# A nanobody interface with an HNH nuclease domain-containing protein

The starting design is a nanobody (VHH) of 117 residues, modelled against a helix and the adjoining strand of its target, an HNH nuclease domain-containing protein from Hyphomicrobiales. All structures and changes in binding described here are computed, not measured.

Target sequence: MNAPLSRREAIRARIMVCVEIVDTGYVDASGQPSPCHIWTGPDSGSGRDGGYPRMSLDGQTVAVHIVNWTNEHGFIPGKKQLDHLCRTRRCIRDDHLEMVTHKQNQKRRDQALKTRRQACP

Starting design: QLQLVESGGGLVQAGGSLRLSCTASGSVKRMGWFRQGPGKEREFVAYIRWSDGKPYYADSVKGRFTISRDNAKNTLYLQMNSLKSEDTAVYYCAALEYDDDDQEVVWGKGTRVTVSS

The predicted pose of the binder on its target:
Amino acid sequence: MNAPLSRREAIRARIMVCVEIVDTGYVDASGQPSPCHIWTGPDSGSGRDGGYPRMSLDGQTVAVHIVNWTNEHGFIPGKKQLDHLCRTRRCIRDDHLEMVTHKQNQKRRDQALKTRRQACP
Amino acid sequence: QLQLVESGGGLVQAGGSLRLSCTASGSVKRMGWFRQGPGKEREFVAYIRWSDGKPYYADSVKGRFTISRDNAKNTLYLQMNSLKSEDTAVYYCAALEYDDDDQEVVWGKGTRVTVSS
Repeated sequence: MNAPLSRREAIRARIMVCVEIVDTGYVDASGQPSPCHIWTGPDSGSGRDGGYPRMSLDGQTVAVHIVNWTNEHGFIPGKKQLDHLCRTRRCIRDDHLEMVTHKQNQKRRDQALKTRRQACP
Repeated sequence: QLQLVESGGGLVQAGGSLRLSCTASGSVKRMGWFRQGPGKEREFVAYIRWSDGKPYYADSVKGRFTISRDNAKNTLYLQMNSLKSEDTAVYYCAALEYDDDDQEVVWGKGTRVTVSS
């Protein structure tokens, strides 16, 4: 018997048919290789340095990594932002994103110059 | 309305192989497979970008499953090799008709795959 899809599952499916799983060299906190999910769907086309992936949802153009995060983890409070742990701008994988304050993000950028792989397209 | 019809499911022993098919009634931009195991959420398996046939796989099936298409028959295939008990699921064909539209994924009815040990 097929259960009805939840909205979470429906949005996840909509996103996953538009990603490429790519080994970018990122290694997670446990030391295991963790491939990036690179958006292969349409792009709004206006990013100067590659921009962020965008999609249509509920009649609006939205950033894919934000939609994917909130679909899996819930709302982002107003003073928080998402930071790419993998440093791959087109990656939308939720466990490669961390919700941080602006101040924490700046501290981490200062500390974490990388022994870890990063890609800046 | 786009319709998707799957076939090819069945009972197979661990280590065995099975081939799933899905025929679409109209144009698609992306087409793929998801699966839903007992008591689990539906999860991504593989998809193909229809314009160029480029395949994409979940990590759990890479090297064991092969997705392909027959453009003339408007049909998607999933060749499943080295099957494991954890591959037991209802397999759903999925498609997107448009890339830039506010649309939901279109689903087939599903085909059951049971892998016995």

Numbering runs sequentially along each chain and follows no antibody scheme. Binder F34, F44, L96, V105 and W107 cover the target helix around A13, R14, M16 and V17. Binder R30 and Y47 hydrogen bond to the backbone of target V17 and to target T40, while binder Y56 rests against target E20 and T40. Each variant is built on the best design so far, called the template, and compared with it.

## The binder loops and the end of the target helix

Our model estimates that K29R and D99N together diminish binding. Neither lysine nor arginine at binder position 29 touches the target consistently. Binder D99 makes a backbone hydrogen bond to target R14, whereas N99 has no lasting contact. Removing a negative charge near an arginine may be costly, but the two swaps cannot be separated. Neither is kept.

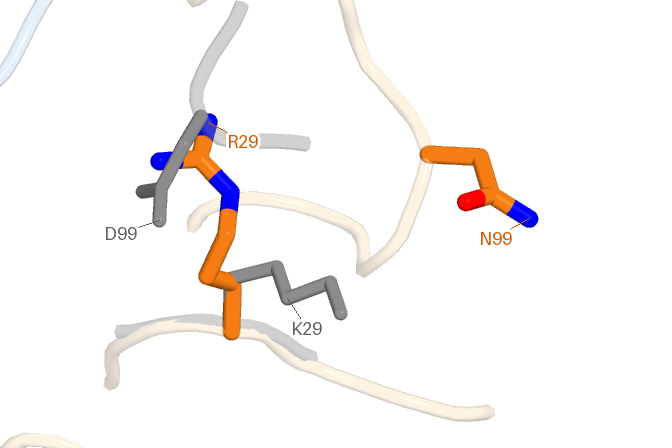
K29R and D99N, with the old binder laid onto the new pose, old side chains gray and new ones orange; target residues, blue elsewhere, are too distant to be drawn. Here and below, any dashes link polar atoms that lie close in one sampled model; only those that persist from model to model count as bonds in the text.

The pair Y47Q and R49Y leaves the binder's predicted hold far looser than the template's. Binder Y47 lies against target V17 and C18 and supplies hydrogen bonds, while R49 only grazes target T40. The variant cannot be placed reliably, so there are no new contacts to explain the loss.

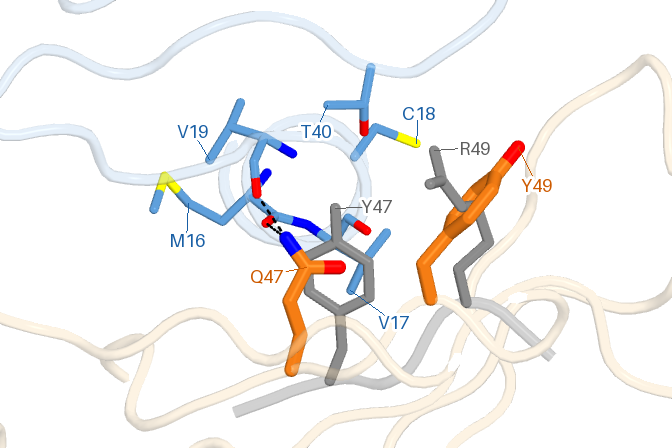
Y47Q and R49Y beside target M16, V17, C18, V19 and T40.

When Y47T is introduced, the modelled complex is tighter. Threonine still touches target V17 but gives up the tyrosine's hydrogen bonds. In exchange, binder R49 forms a salt bridge with target E20, and binder Y56 hydrogen bonds to E20 and meets target I21. The smaller residue may let its neighbours settle against the strand. This variant becomes the template.

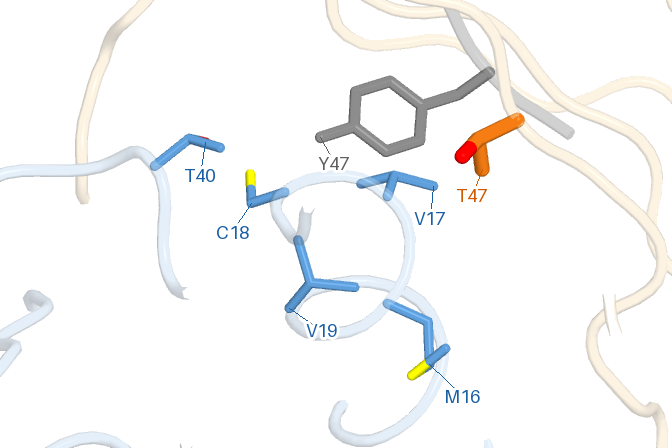
Y47T beside target M16, V17, C18, V19 and T40.

## The target strand and its surroundings

The Y56L variant is assessed next, and its predicted binding is far weaker than the template's. Binder Y56 lies across target E20 and I21. Leucine keeps I21 and reaches target V19 and H37, but loses both the packing and the hydrogen bond with E20. A branched side chain may fit this surface less well than a flat ring.

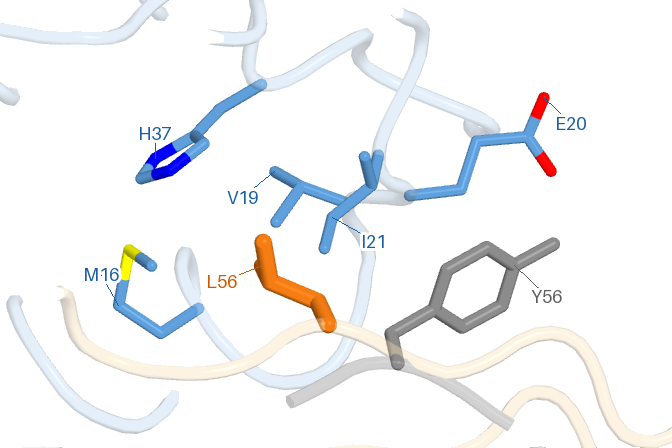
Y56L beside target M16, V19, E20, I21 and H37.

Introduce R30K and the result is no appreciable shift in computed binding. Binder R30 touches and hydrogen bonds to target T40, while lysine lies against target V17 and C18. Another long, positively charged side chain appears adequate even without that bond. The template keeps arginine.

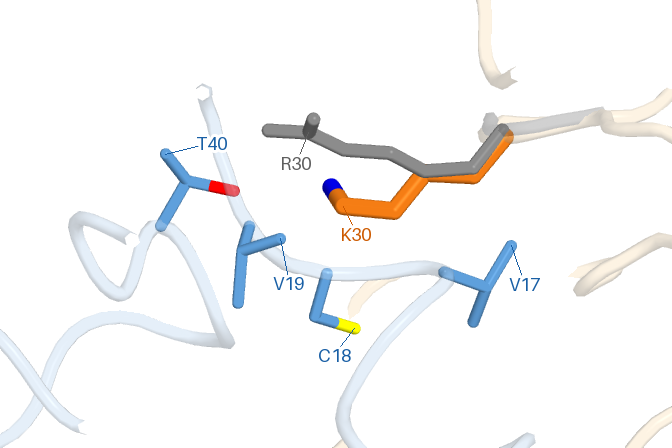
R30K beside target V17, C18, V19 and T40.

By the model's estimate, R30N greatly diminishes binding. Asparagine hydrogen bonds to the backbone of target V17 but loses target T40, and binder Y56 loses its bond to target E20. A backbone bond from a short, neutral residue seems a poor substitute for reach and charge.

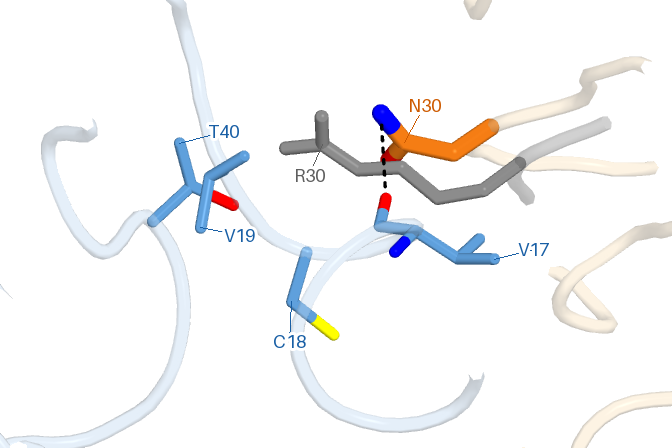
R30N beside target V17, C18, V19 and T40.

Together, Y56F and D101R leave the predicted hold on the target tighter. Binder F56 still covers target E20 and I21 without the tyrosine's hydrogen bond. Binder D101 has a backbone hydrogen bond to target R14 and a salt bridge with target R54, whereas R101 merely brushes target P42. However, binder D102 gains a backbone bond to target R14, and binder Q103 gains packing against target C18 and W39. The benefit may come from this resettled loop, although neither swap can be credited alone. Both enter the template.

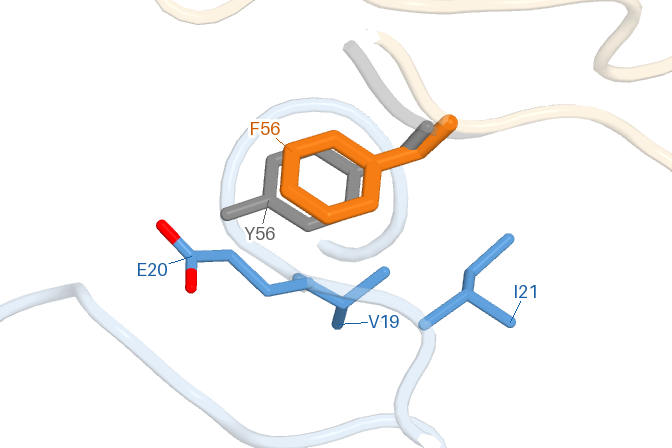
Y56F beside target V19, E20 and I21.

With F56H introduced, the modelled complex is about as tight as before. Histidine preserves the packing on target E20 and I21 and adds hydrogen bonds to E20 and the I21 backbone. Losses elsewhere, including the bond from binder R30 to target T40, may offset these additions. F56 stays.

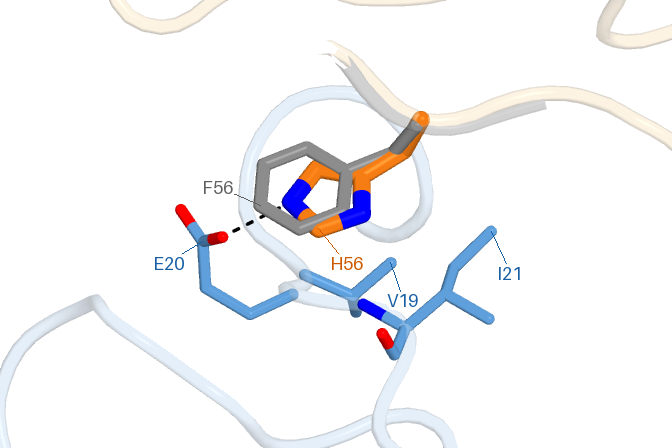
F56H beside target V19, E20 and I21.

For the variant combining R30E and T47V, predicted binding is far weaker than the template's. In the template, binder R30 now forms a salt bridge with target E20 and hydrogen bonds to target T40 and the backbone of V17 and V19, while binder T47 touches V17. No dependable pose emerges for the variant. Repulsion between the new glutamate and target E20 is plausible, but the valine may also contribute.

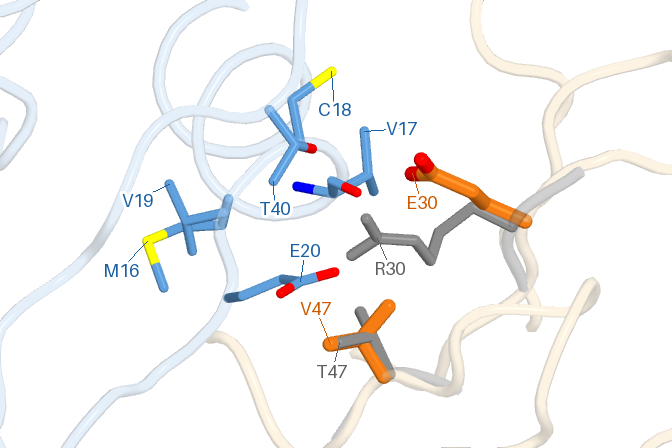
R30E and T47V, laid onto the earlier design's pose, beside target M16 through E20 and T40.

Introduce T47Y, restoring the original residue, and computed binding hardly shifts. Tyrosine extends the contact from target V17 to C18, V19 and T40. The binder also moves, losing the salt bridge from its R49 to target E20 and the packing of its F56 on target I21. Threonine stays, although its earlier advantage appears to depend on the surrounding sequence.

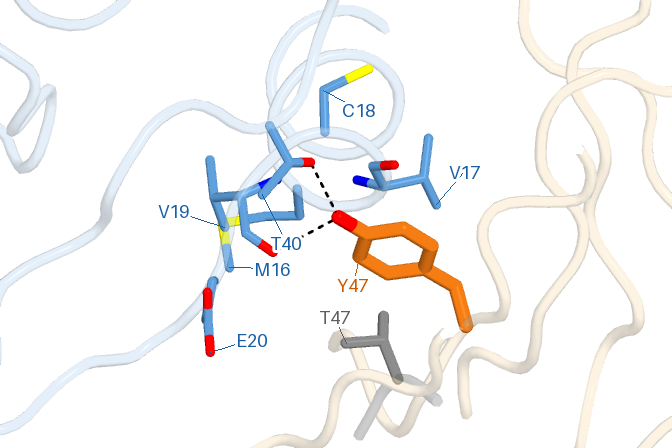
T47Y beside target M16 through E20 and T40.

Our model estimates that F56R sharply diminishes binding. Arginine still touches target E20 and I21 and adds hydrogen bonds to the backbone of target M16 and V19, yet forms no salt bridge with E20. Binder F34 and F44 lose contact with target M16 and I21, respectively, suggesting that the new bonds come at the expense of hydrophobic packing.

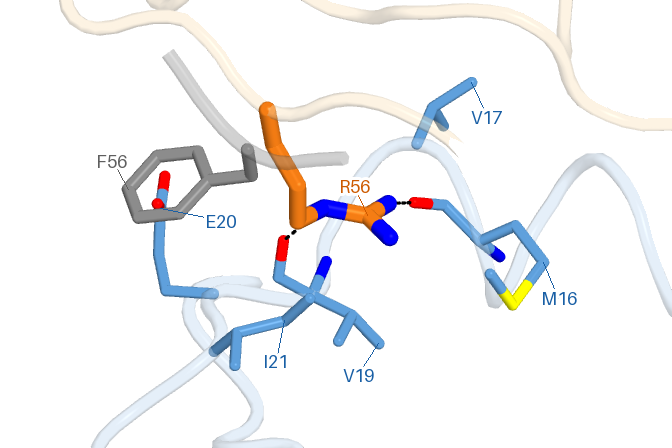
F56R beside target M16, V17, V19, E20 and I21.

## The target surface around R14, V17 and T40

Q103W leaves the binder's predicted hold much as it was. Binder Q103, in the third antigen-binding loop, touches target C18, W39 and P42 and makes a backbone hydrogen bond to target R14. Tryptophan trades that bond and C18 for packing against target R14 and M55. There seems to be room for the large ring but no net reward, and it is not kept.

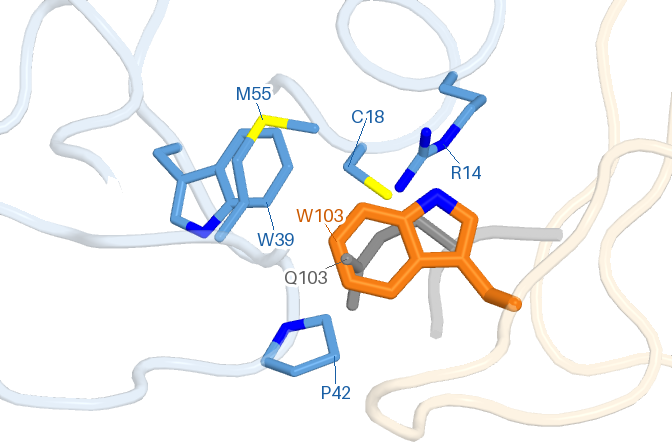
Q103W beside target R14, C18, W39, P42 and M55.

When R30I is introduced, the modelled complex is weaker. Isoleucine touches target V17, but a hydrocarbon side chain can replace neither the arginine's hydrogen bonds nor its salt bridge with target E20, which probably accounts for the decline.

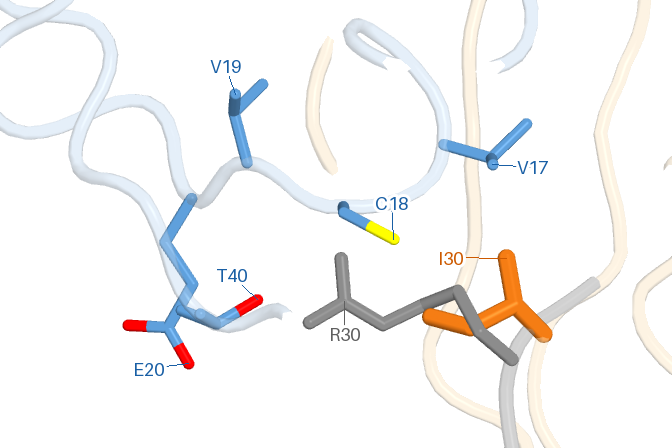
R30I beside target V17 through E20 and T40.

The variant assessed here carries F56A and V105I, and its predicted binding is on par with the template's. Binder A56 retains target I21 but loses E20, which binder K54 now touches. Binder I105 spreads from target R14 onto A13 and V17. Better coverage of the helix may compensate for the missing ring, or both swaps may be nearly neutral. Neither is carried forward.

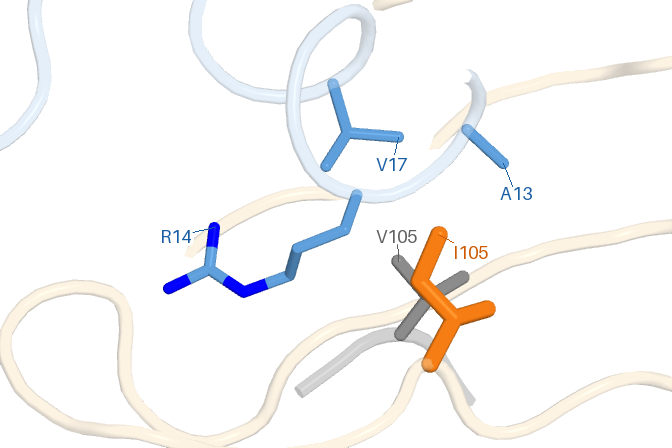
V105I beside target A13, R14 and V17.

Introduce R30Y and computed binding declines. Tyrosine lies against target V17 and C18 and hydrogen bonds to target T40, but lacks the arginine's charge. The pose shifts, and although binder K54 pairs with target E20, binder R49 loses that partner and binder F44 and F56 both leave target I21. A poorer fit along the strand is a likely cause.

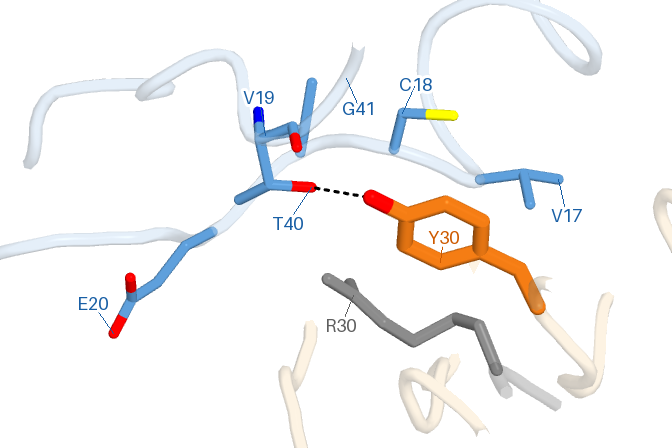
R30Y beside target V17 through E20, T40 and G41.

The model estimates that Q103L does not appreciably change binding. Leucine keeps the backbone hydrogen bond to target R14 and the contact with W39, exchanging target C18 and P42 for packing on R14 and M55. The glutamine's amide thus appears dispensable, but the template is unchanged.

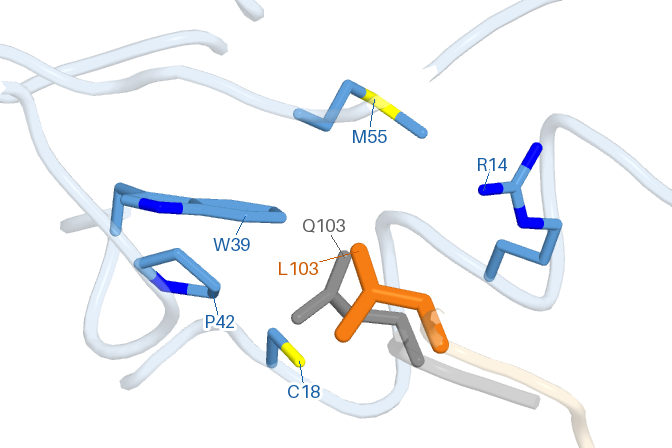
Q103L beside target R14, C18, W39, P42 and M55.

R30V leaves the predicted hold far looser than the template's. The arginine's polar network gives way to packing on target V17 alone. Binder Q103 also loses target C18 and W39, which may explain why valine fares worse than isoleucine.

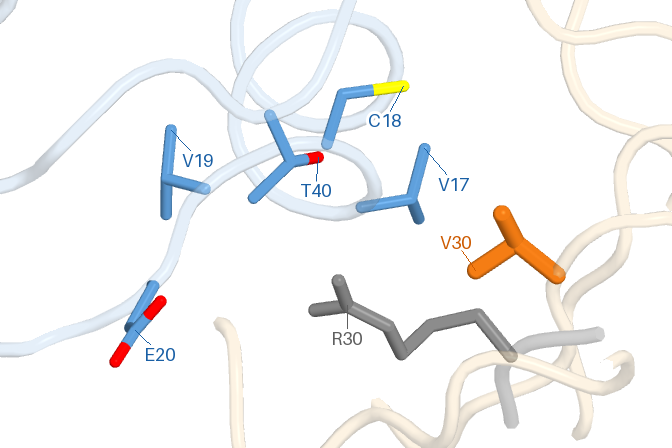
R30V beside target V17 through E20 and T40.

When R30F is introduced, the complex is predicted to be far weaker. The phenylalanine side chain offers neither the arginine's charge nor its hydrogen bond donors. With no reliable placement for the variant, however, the structural cause remains uncertain.

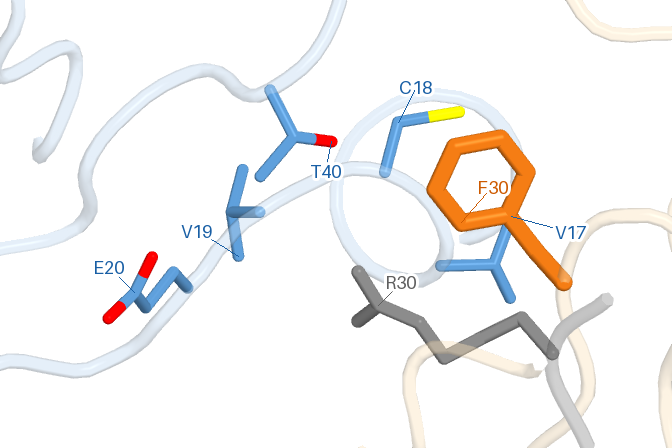
R30F beside target V17 through E20 and T40.

## The interface as a whole

The best design carries Y47T, Y56F and D101R, and is predicted to bind far better than the starting nanobody, with a confidently modelled interface.

Final design: QLQLVESGGGLVQAGGSLRLSCTASGSVKRMGWFRQGPGKEREFVATIRWSDGKPFYADSVKGRFTISRDNAKNTLYLQMNSLKSEDTAVYYCAALEYDDRDQEVVWGKGTRVTVSS

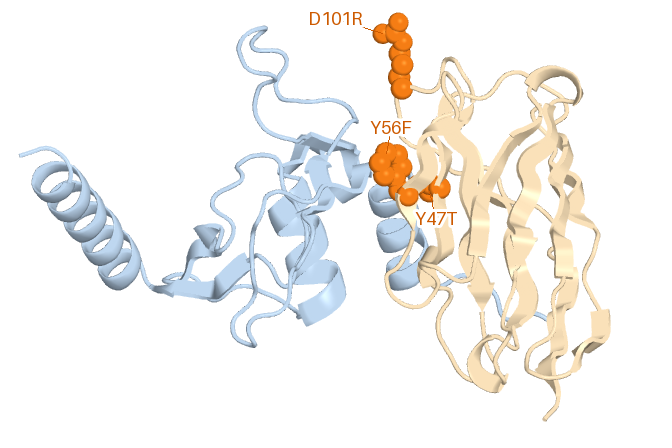
The whole final complex, with the target pale blue, the binder pale orange and the side chains that differ from the start as orange spheres.

The modelled interface rests on hydrophobic cover of the target helix by binder F34, F44, L96, V105 and W107, flanked by salt bridges from binder E41 to target R8 and R12 and from binder R49 to target E20. None of these residues is varied alone, so their importance is inferred from contacts.

The predictions most clearly favor a long, positive side chain at binder position 30, where arginine reaches target E20, T40 and the nearby backbone. Lysine does as well in an earlier template, whereas short, branched and aromatic replacements are best avoided. At binder position 56, they favor a flat ring over target E20 and I21 and disfavor leucine and arginine, although alanine is tolerated alongside V105I. Threonine is sufficient at binder position 47, with an advantage over tyrosine that depends on context. Binder R101 is supported only in combination with F56, and position 103 accepts glutamine, leucine or tryptophan. Overall, the predictions favor keeping the binder packed against both helix and strand over adding hydrogen bonds that disturb that packing.